# Reading the interface between a minibinder and a bacterial RNase H domain

The target, a bacterial RNase H type-1 domain-containing protein: MQWYINVDGASSGNPGRSGAGVVARDKDGLIILTRSVFLGEMTNNMAEYEALLIALNDAVQNSVKDVTVYTDSQLVANQINGLYKIKNTTLFQYVKKIKQTAGNFNHFAIHYIPREKNREADKLAKDAILKG

The starting minibinder, 73 residues long: QNSSFGNYSEEQKKYYDELTDEIYPFLKFLKALGLSEEERYEILMKAAKKFGIDLDFAKDIFSEYMDMLYLLQ

The site centres on a target loop presenting hydrophobic L83 and Y84, positively charged K85 and K87, and polar N88, with T43, N45 and Q74 nearby. Binder helices 1 and 3 lie against this surface. All structures and binding effects here are computed predictions, not experimental findings.

Each mutant is built on, and compared with, the template: the best design so far. Mutated residues always belong to the binder, and the residues they touch to the target.

## 1. S3→E, M66→Q

Q: Loop residue S3 grazes target A102 and F108, while M66 in helix 3 has no steady partner. What follows for target engagement?

A: Probably stronger engagement, and this mutant becomes the template. Neither new residue makes a lasting contact. Binder T20 and D21 now rest against target K85, but the contacts do not explain how either mutation helps.

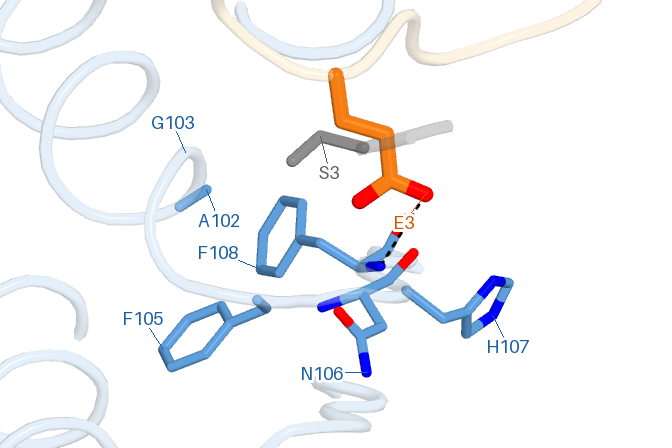
S3→E near target A102 and F108, with the old side chain gray, the new one orange and target residues blue. Dashes in these pictures mark polar contacts in a single prediction; the text follows the consensus of the predictions, so the two can differ.

## 2. Y16→F, D67→H

Q: Y16 in helix 1 lies against target L83 and Y84; D67 in helix 3 hydrogen-bonds to T43 and N45. What do these mutations do to binding?

A: They greatly impair predicted binding, leaving no reliable placement. Histidine may fit the polar site poorly, or the tyrosine hydroxyl may matter.

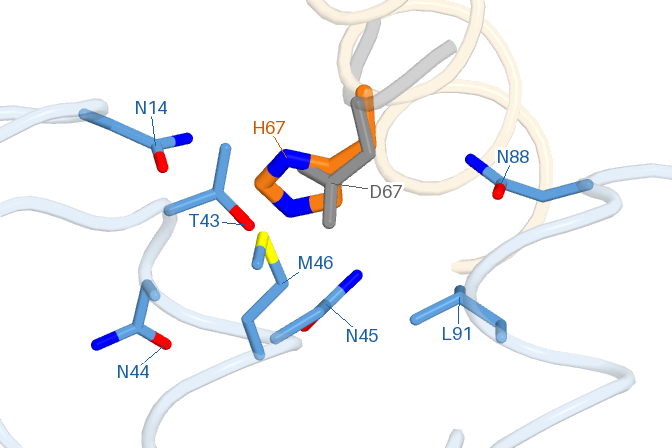
D67→H beside target T43 and N45.

## 3. F5→V, Y24→V, D67→N, Y70→Q

Q: Loop residue F5 touches target I80, K99, A102 and F108, and Y24 in helix 1 touches K87. In helix 3, D67 bonds to T43 and N45, and Y70 covers N14, P15 and T43. Is this mutant a weaker binder?

A: Yes, it is predicted to be far weaker, with no clear bound arrangement. Losing aromatic surface and losing the aspartate's charge could both contribute.

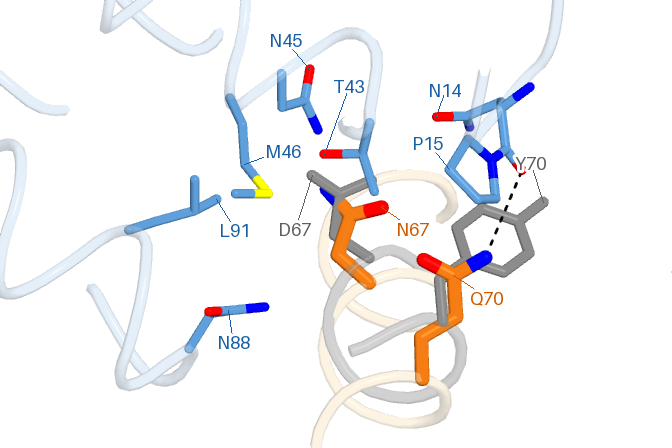
D67→N and Y70→Q near target N14, P15, T43 and N45.

## 4. E3→I, F57→M, D60→I, E64→Q

Q: E3 has no steady partner. In helix 3, F57 touches target Y84, D60 hydrogen-bonds to Q74 and Y84, and E64 to the backbone of K87 and N88. What is the consequence for engagement?

A: Probably much weaker engagement, and the binder's position is uncertain. A plausible cause is the loss of carboxylates that accept hydrogen bonds.

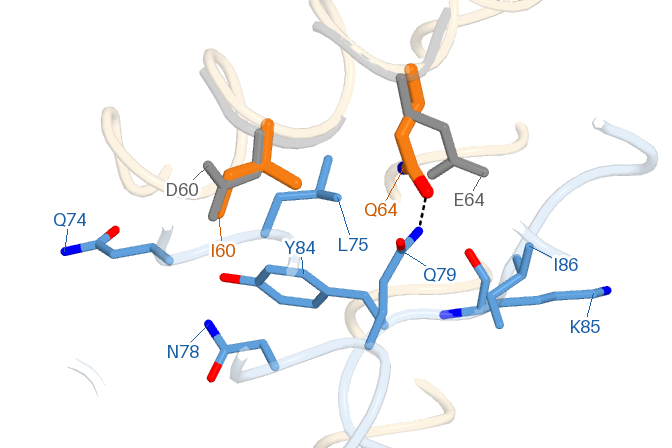
E64→Q and D60→I near target Q74, Q79 and Y84.

## 5. D56→Y, D67→H

Q: D56 in helix 3 brushes target Q74, and D67 bonds to T43 and N45. How does binding respond?

A: Modelled binding suffers badly, with no dependable complex. D67→H recurs from mutant 2, which casts suspicion on it, though the bulky tyrosine may contribute.

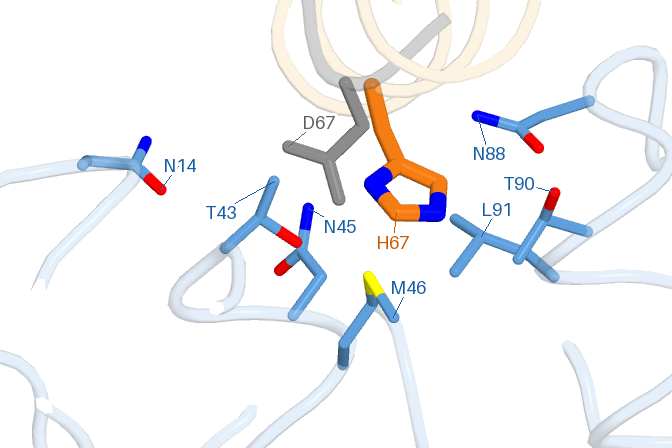
D67→H overlaid on the template's pose, near target T43 and N45.

## 6. E64→K, Y70→W

Q: E64 bonds to the target backbone at K87 and N88, and Y70 covers N14, P15 and T43. Do these mutations weaken binding?

A: Yes, greatly, in a prediction that cannot place the binder securely. Lysine cannot accept hydrogen bonds and may repel target K87; tryptophan may be too large.

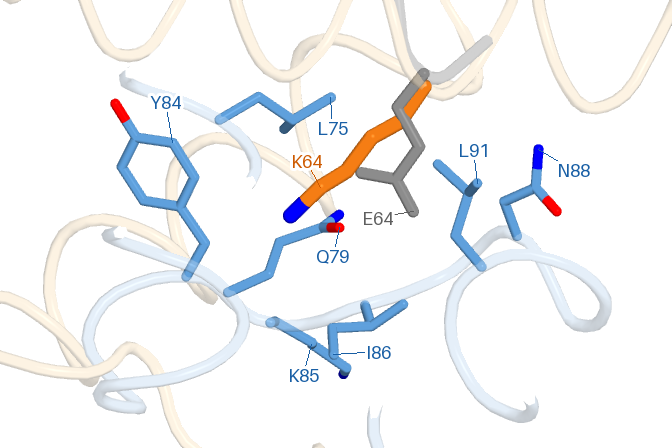
E64→K overlaid on the template's pose, near target K85, N88 and L91.

## 7. Q12→E, K13→I

Q: In helix 1, Q12 skims target L83, and K13 skims G82 and L83. What happens to engagement?

A: Probably little change, so the template stays. E12 still skims L83, and I13 meets K85. Binder D17 gains a salt bridge to target K87, while binder T20 and D21 let go of K85. The gains and losses may cancel.

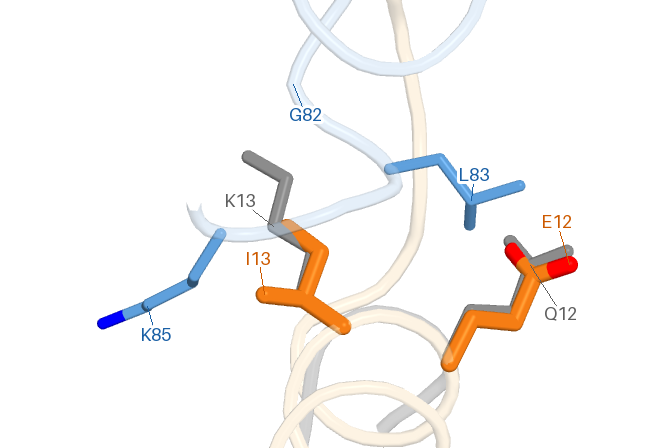
K13→I and Q12→E near target G82, L83 and K85.

## 8. Y8→R, D56→I

Q: Loop residue Y8 rests on target N81 and L83, and D56 brushes Q74. What does this pair do to binding?

A: It leaves predicted binding about unchanged and is not kept. I56 settles against Q74, but R8 has no steady partner. Binder F5 loses target K99 and F108, and binder D21 loses its packing with K85. The binder's early loop may contribute little, or I56 may compensate.

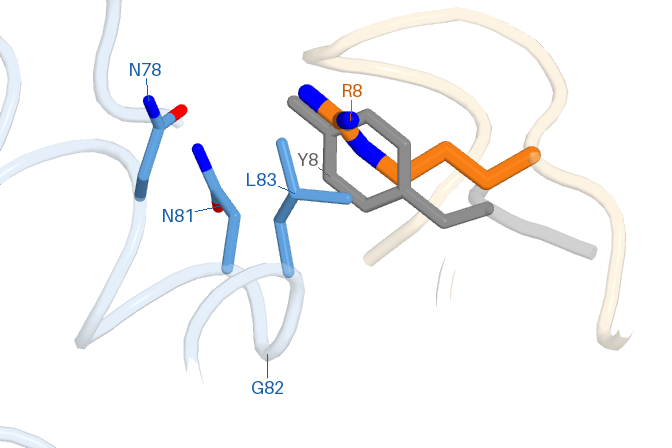
Y8→R near target N81 and L83.

## 9. E3→H, L71→S

Q: E3 lacks a steady partner, and L71 in helix 3 touches target M46 and T90. Is the mutant a weaker binder?

A: No, computed binding is about the same, and the template stays. H3 grazes F108, S71 only just reaches T90, and binder T20 loses target K85. Leucine's bulk seems dispensable here.

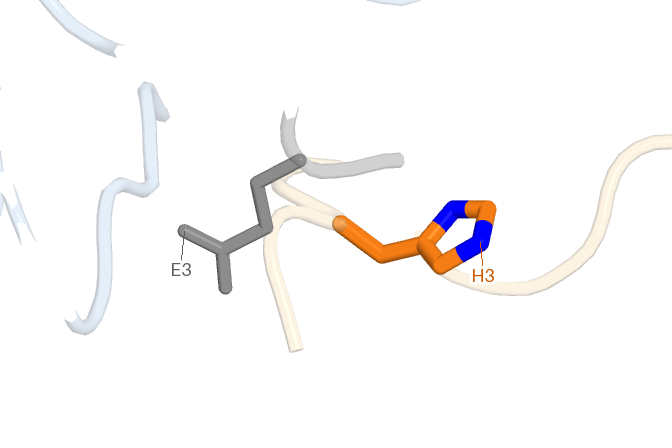
E3→H with the old binder overlaid on the new pose and no target residue close enough to draw.

## 10. E3→F, Y16→F, D17→P, Y24→Q

Q: E3 makes no lasting contact. Along helix 1, Y16 touches target L83 and Y84, D17 touches K85, and Y24 touches K87. What follows for engagement?

A: Probably far weaker engagement, without a trustworthy pose. Proline may disrupt helix 1, although its effect cannot be separated from the others.

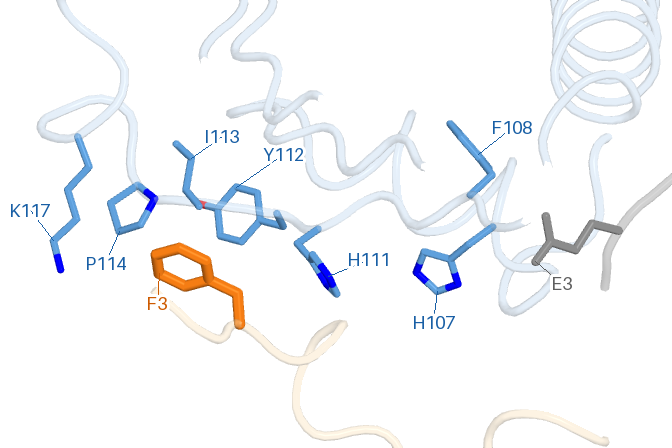
E3→F overlaid on the template's pose, near target H107, F108 and H111.

## 11. Y16→F, D60→P, E64→F, D67→A

Q: Y16 touches target L83 and Y84. D60 bonds to Q74 and Y84, E64 to K87 and N88, and D67 to T43 and N45. What do the mutations do to binding?

A: They severely impair predicted binding, and no convincing complex forms. Stripping helix 3 of these acids while introducing a proline probably harms both its bonding and its shape.

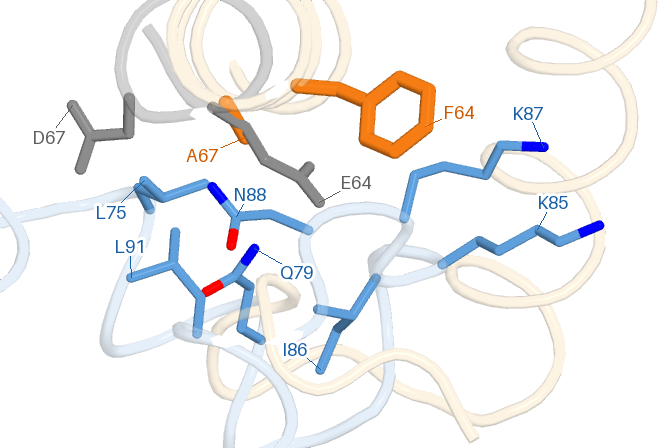
E64→F and D67→A overlaid on the template's pose, near target K87, N88 and L91.

## 12. K13→M, D17→Y, D21→E, D67→M

Q: K13 skims target G82 and L83, D17 touches K85, D21 in helix 1 forms salt bridges with K85 and K87, and D67 bonds to T43 and N45. Does binding weaken?

A: Yes, it is expected to be much weaker, and the pose is unresolved. Methionine cannot replace D67's hydrogen bonds, one possible cause alongside the altered acids facing the lysines.

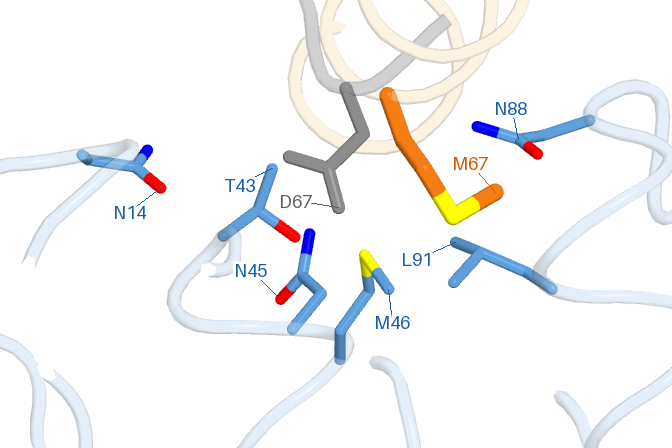
D67→M overlaid on the template's pose, near target T43 and N45.

## 13. T20→I, M68→T

Q: T20 in helix 1 lies against target K85 and K87, and M68 in helix 3 brushes N88. What is the consequence for engagement?

A: Probably stronger engagement, and this becomes the template. I20 reaches Y84 as well as both lysines, whose long carbon chains suit a hydrophobic neighbour. T68 hydrogen-bonds to N88. Together these gains seem to outweigh the loss of hydrogen bonds from binder D60 to Y84 and from the E64 backbone to N88.

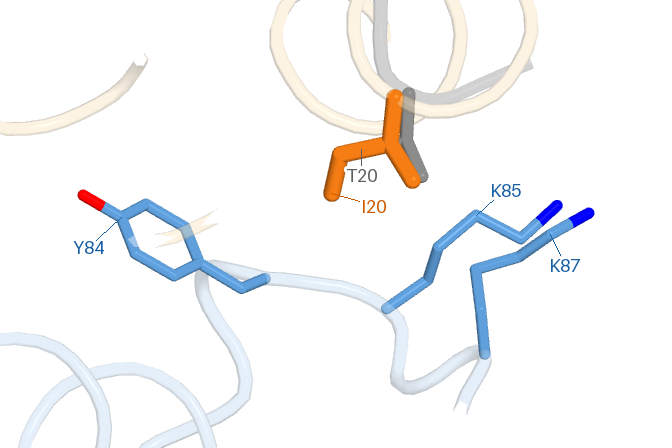
T20→I beside target Y84, K85 and K87.

## 14. Y8→F, F51→Y, F57→L, L71→D

Q: Y8 touches target N81 and L83, F51 in helix 2 has no steady partner, F57 touches Y84, and L71 touches T90. How does binding respond?

A: Predicted binding improves, giving a new template. F8 and L57 keep their predecessors' contacts, and Y51 still has none. D71 hydrogen-bonds to N88 and T90. Binder D60 regains its bond to target Y84, and binder Y70 trades target N14 for M46. Aspartate may suit its polar neighbours better than leucine, though no mutation is isolated.

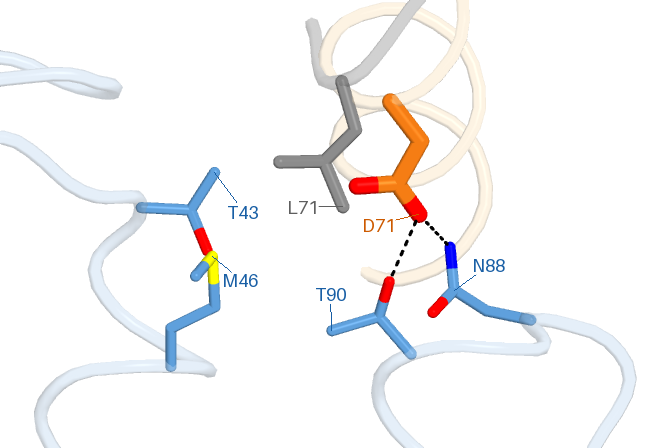
L71→D beside target N88 and T90.

## 15. Y16→L, D17→Q

Q: Y16 lies against target L83 and Y84, and D17 against K85. Do these mutations make a weaker binder?

A: Yes, a far weaker one by prediction, with no reliable placement. Leucine may not fill the ring's space, and glutamine removes a negative charge beside the lysine.

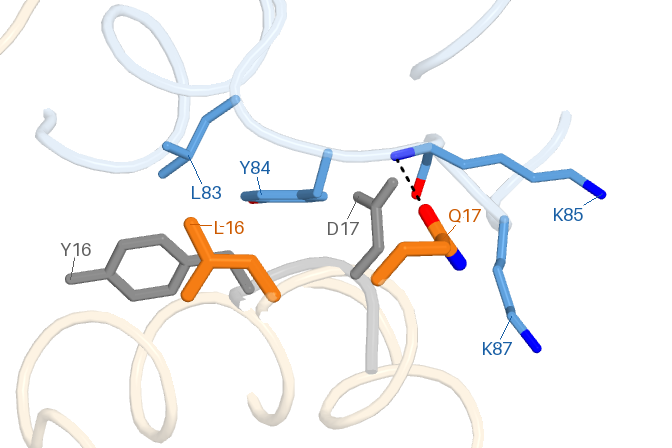
D17→Q and Y16→L near target L83, Y84 and K85.

## 16. D21→G, D71→A

Q: D21 forms salt bridges with target K85 and K87, and D71 bonds to N88 and T90. What happens to engagement?

A: Probably much weaker engagement. Neither new residue holds the target, and binder I20 loses K85. Binder D56 gains target Q74, and binder Y70 shifts from M46 back to N14. Since serine at position 71 is tolerated in an earlier template, D21→G is the likelier cause: glycine removes the salt bridges and may loosen the helix.

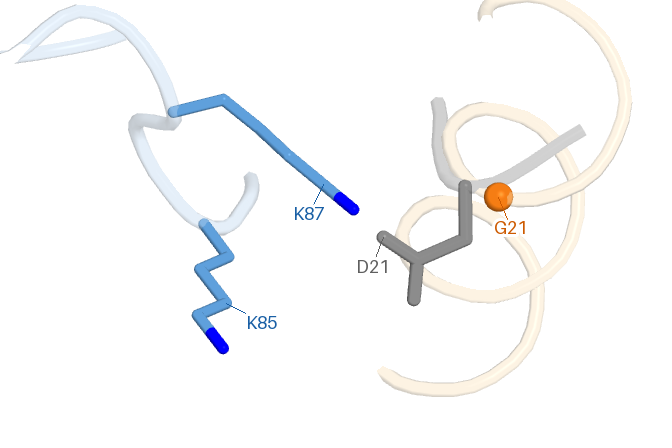
D21→G near target K85 and K87.

## 17. G6→N, D21→E, L57→M, D67→V

Q: Loop residue G6 has no steady partner, D21 pairs with target K85 and K87, L57 touches Y84, and D67 bonds to T43 and N45. What does this set do to binding?

A: It sharply impairs modelled binding and leaves the pose uncertain. Valine's side chain cannot hydrogen-bond, which may explain the loss, though glutamate's extra length at 21 could also matter.

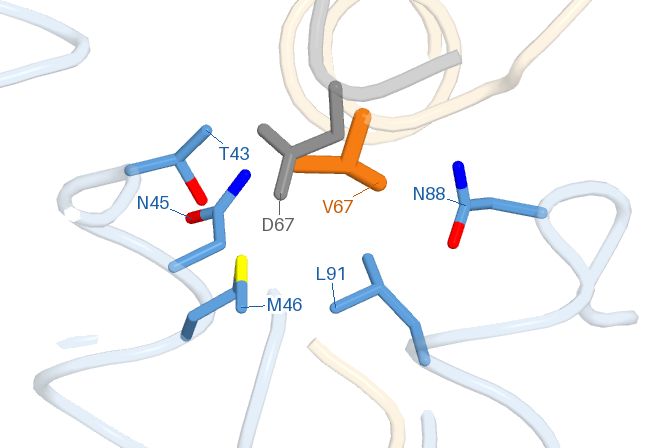
D67→V overlaid on the template's pose, near target T43 and N45.

## What the target wants

The best design is mutant 14, predicted to bind far better than the start. It carries S3→E, Y8→F, T20→I, F51→Y, F57→L, M66→Q, M68→T and L71→D.

Its sequence: QNESFGNFSEEQKKYYDELIDEIYPFLKFLKALGLSEEERYEILMKAAKKYGIDLDLAKDIFSEYQDTLYDLQ

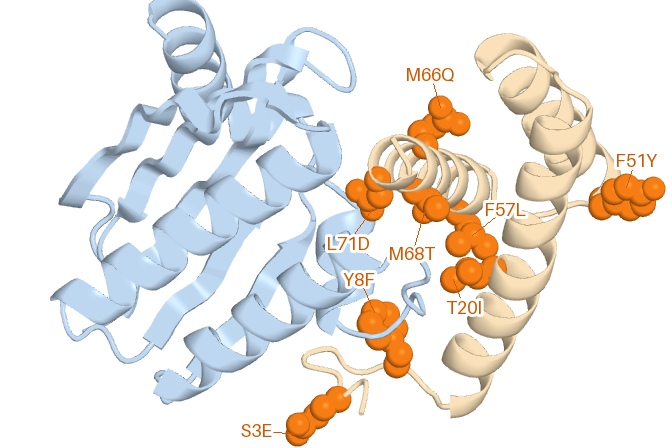
The final complex, with the target pale blue, the binder pale orange and side chains that differ from the start as orange spheres.

Every mutant combines mutations, so preferences at single positions remain inferences. On binder helix 1, the predictions favor tyrosine at 16 against target L83 and Y84. Around target K85 and K87, they favor aspartates at 17 and 21, hydrophobic isoleucine at 20 and tyrosine at 24.

On helix 3, they favor a hydrogen-bonding face: D60 for target Q74 and Y84, E64 for Q79 and the loop backbone, S63 and D67 for the patch around N45, and T68 and D71 around N88. Binder L57 and Y70 add packing at either end.

Binder positions 8, 12, 13 and 56 appear more forgiving. The predictions disfavor proline or glycine in the contact helices, replacing Y16, and giving up D21, D60, E64 or D67, even for a similar side chain.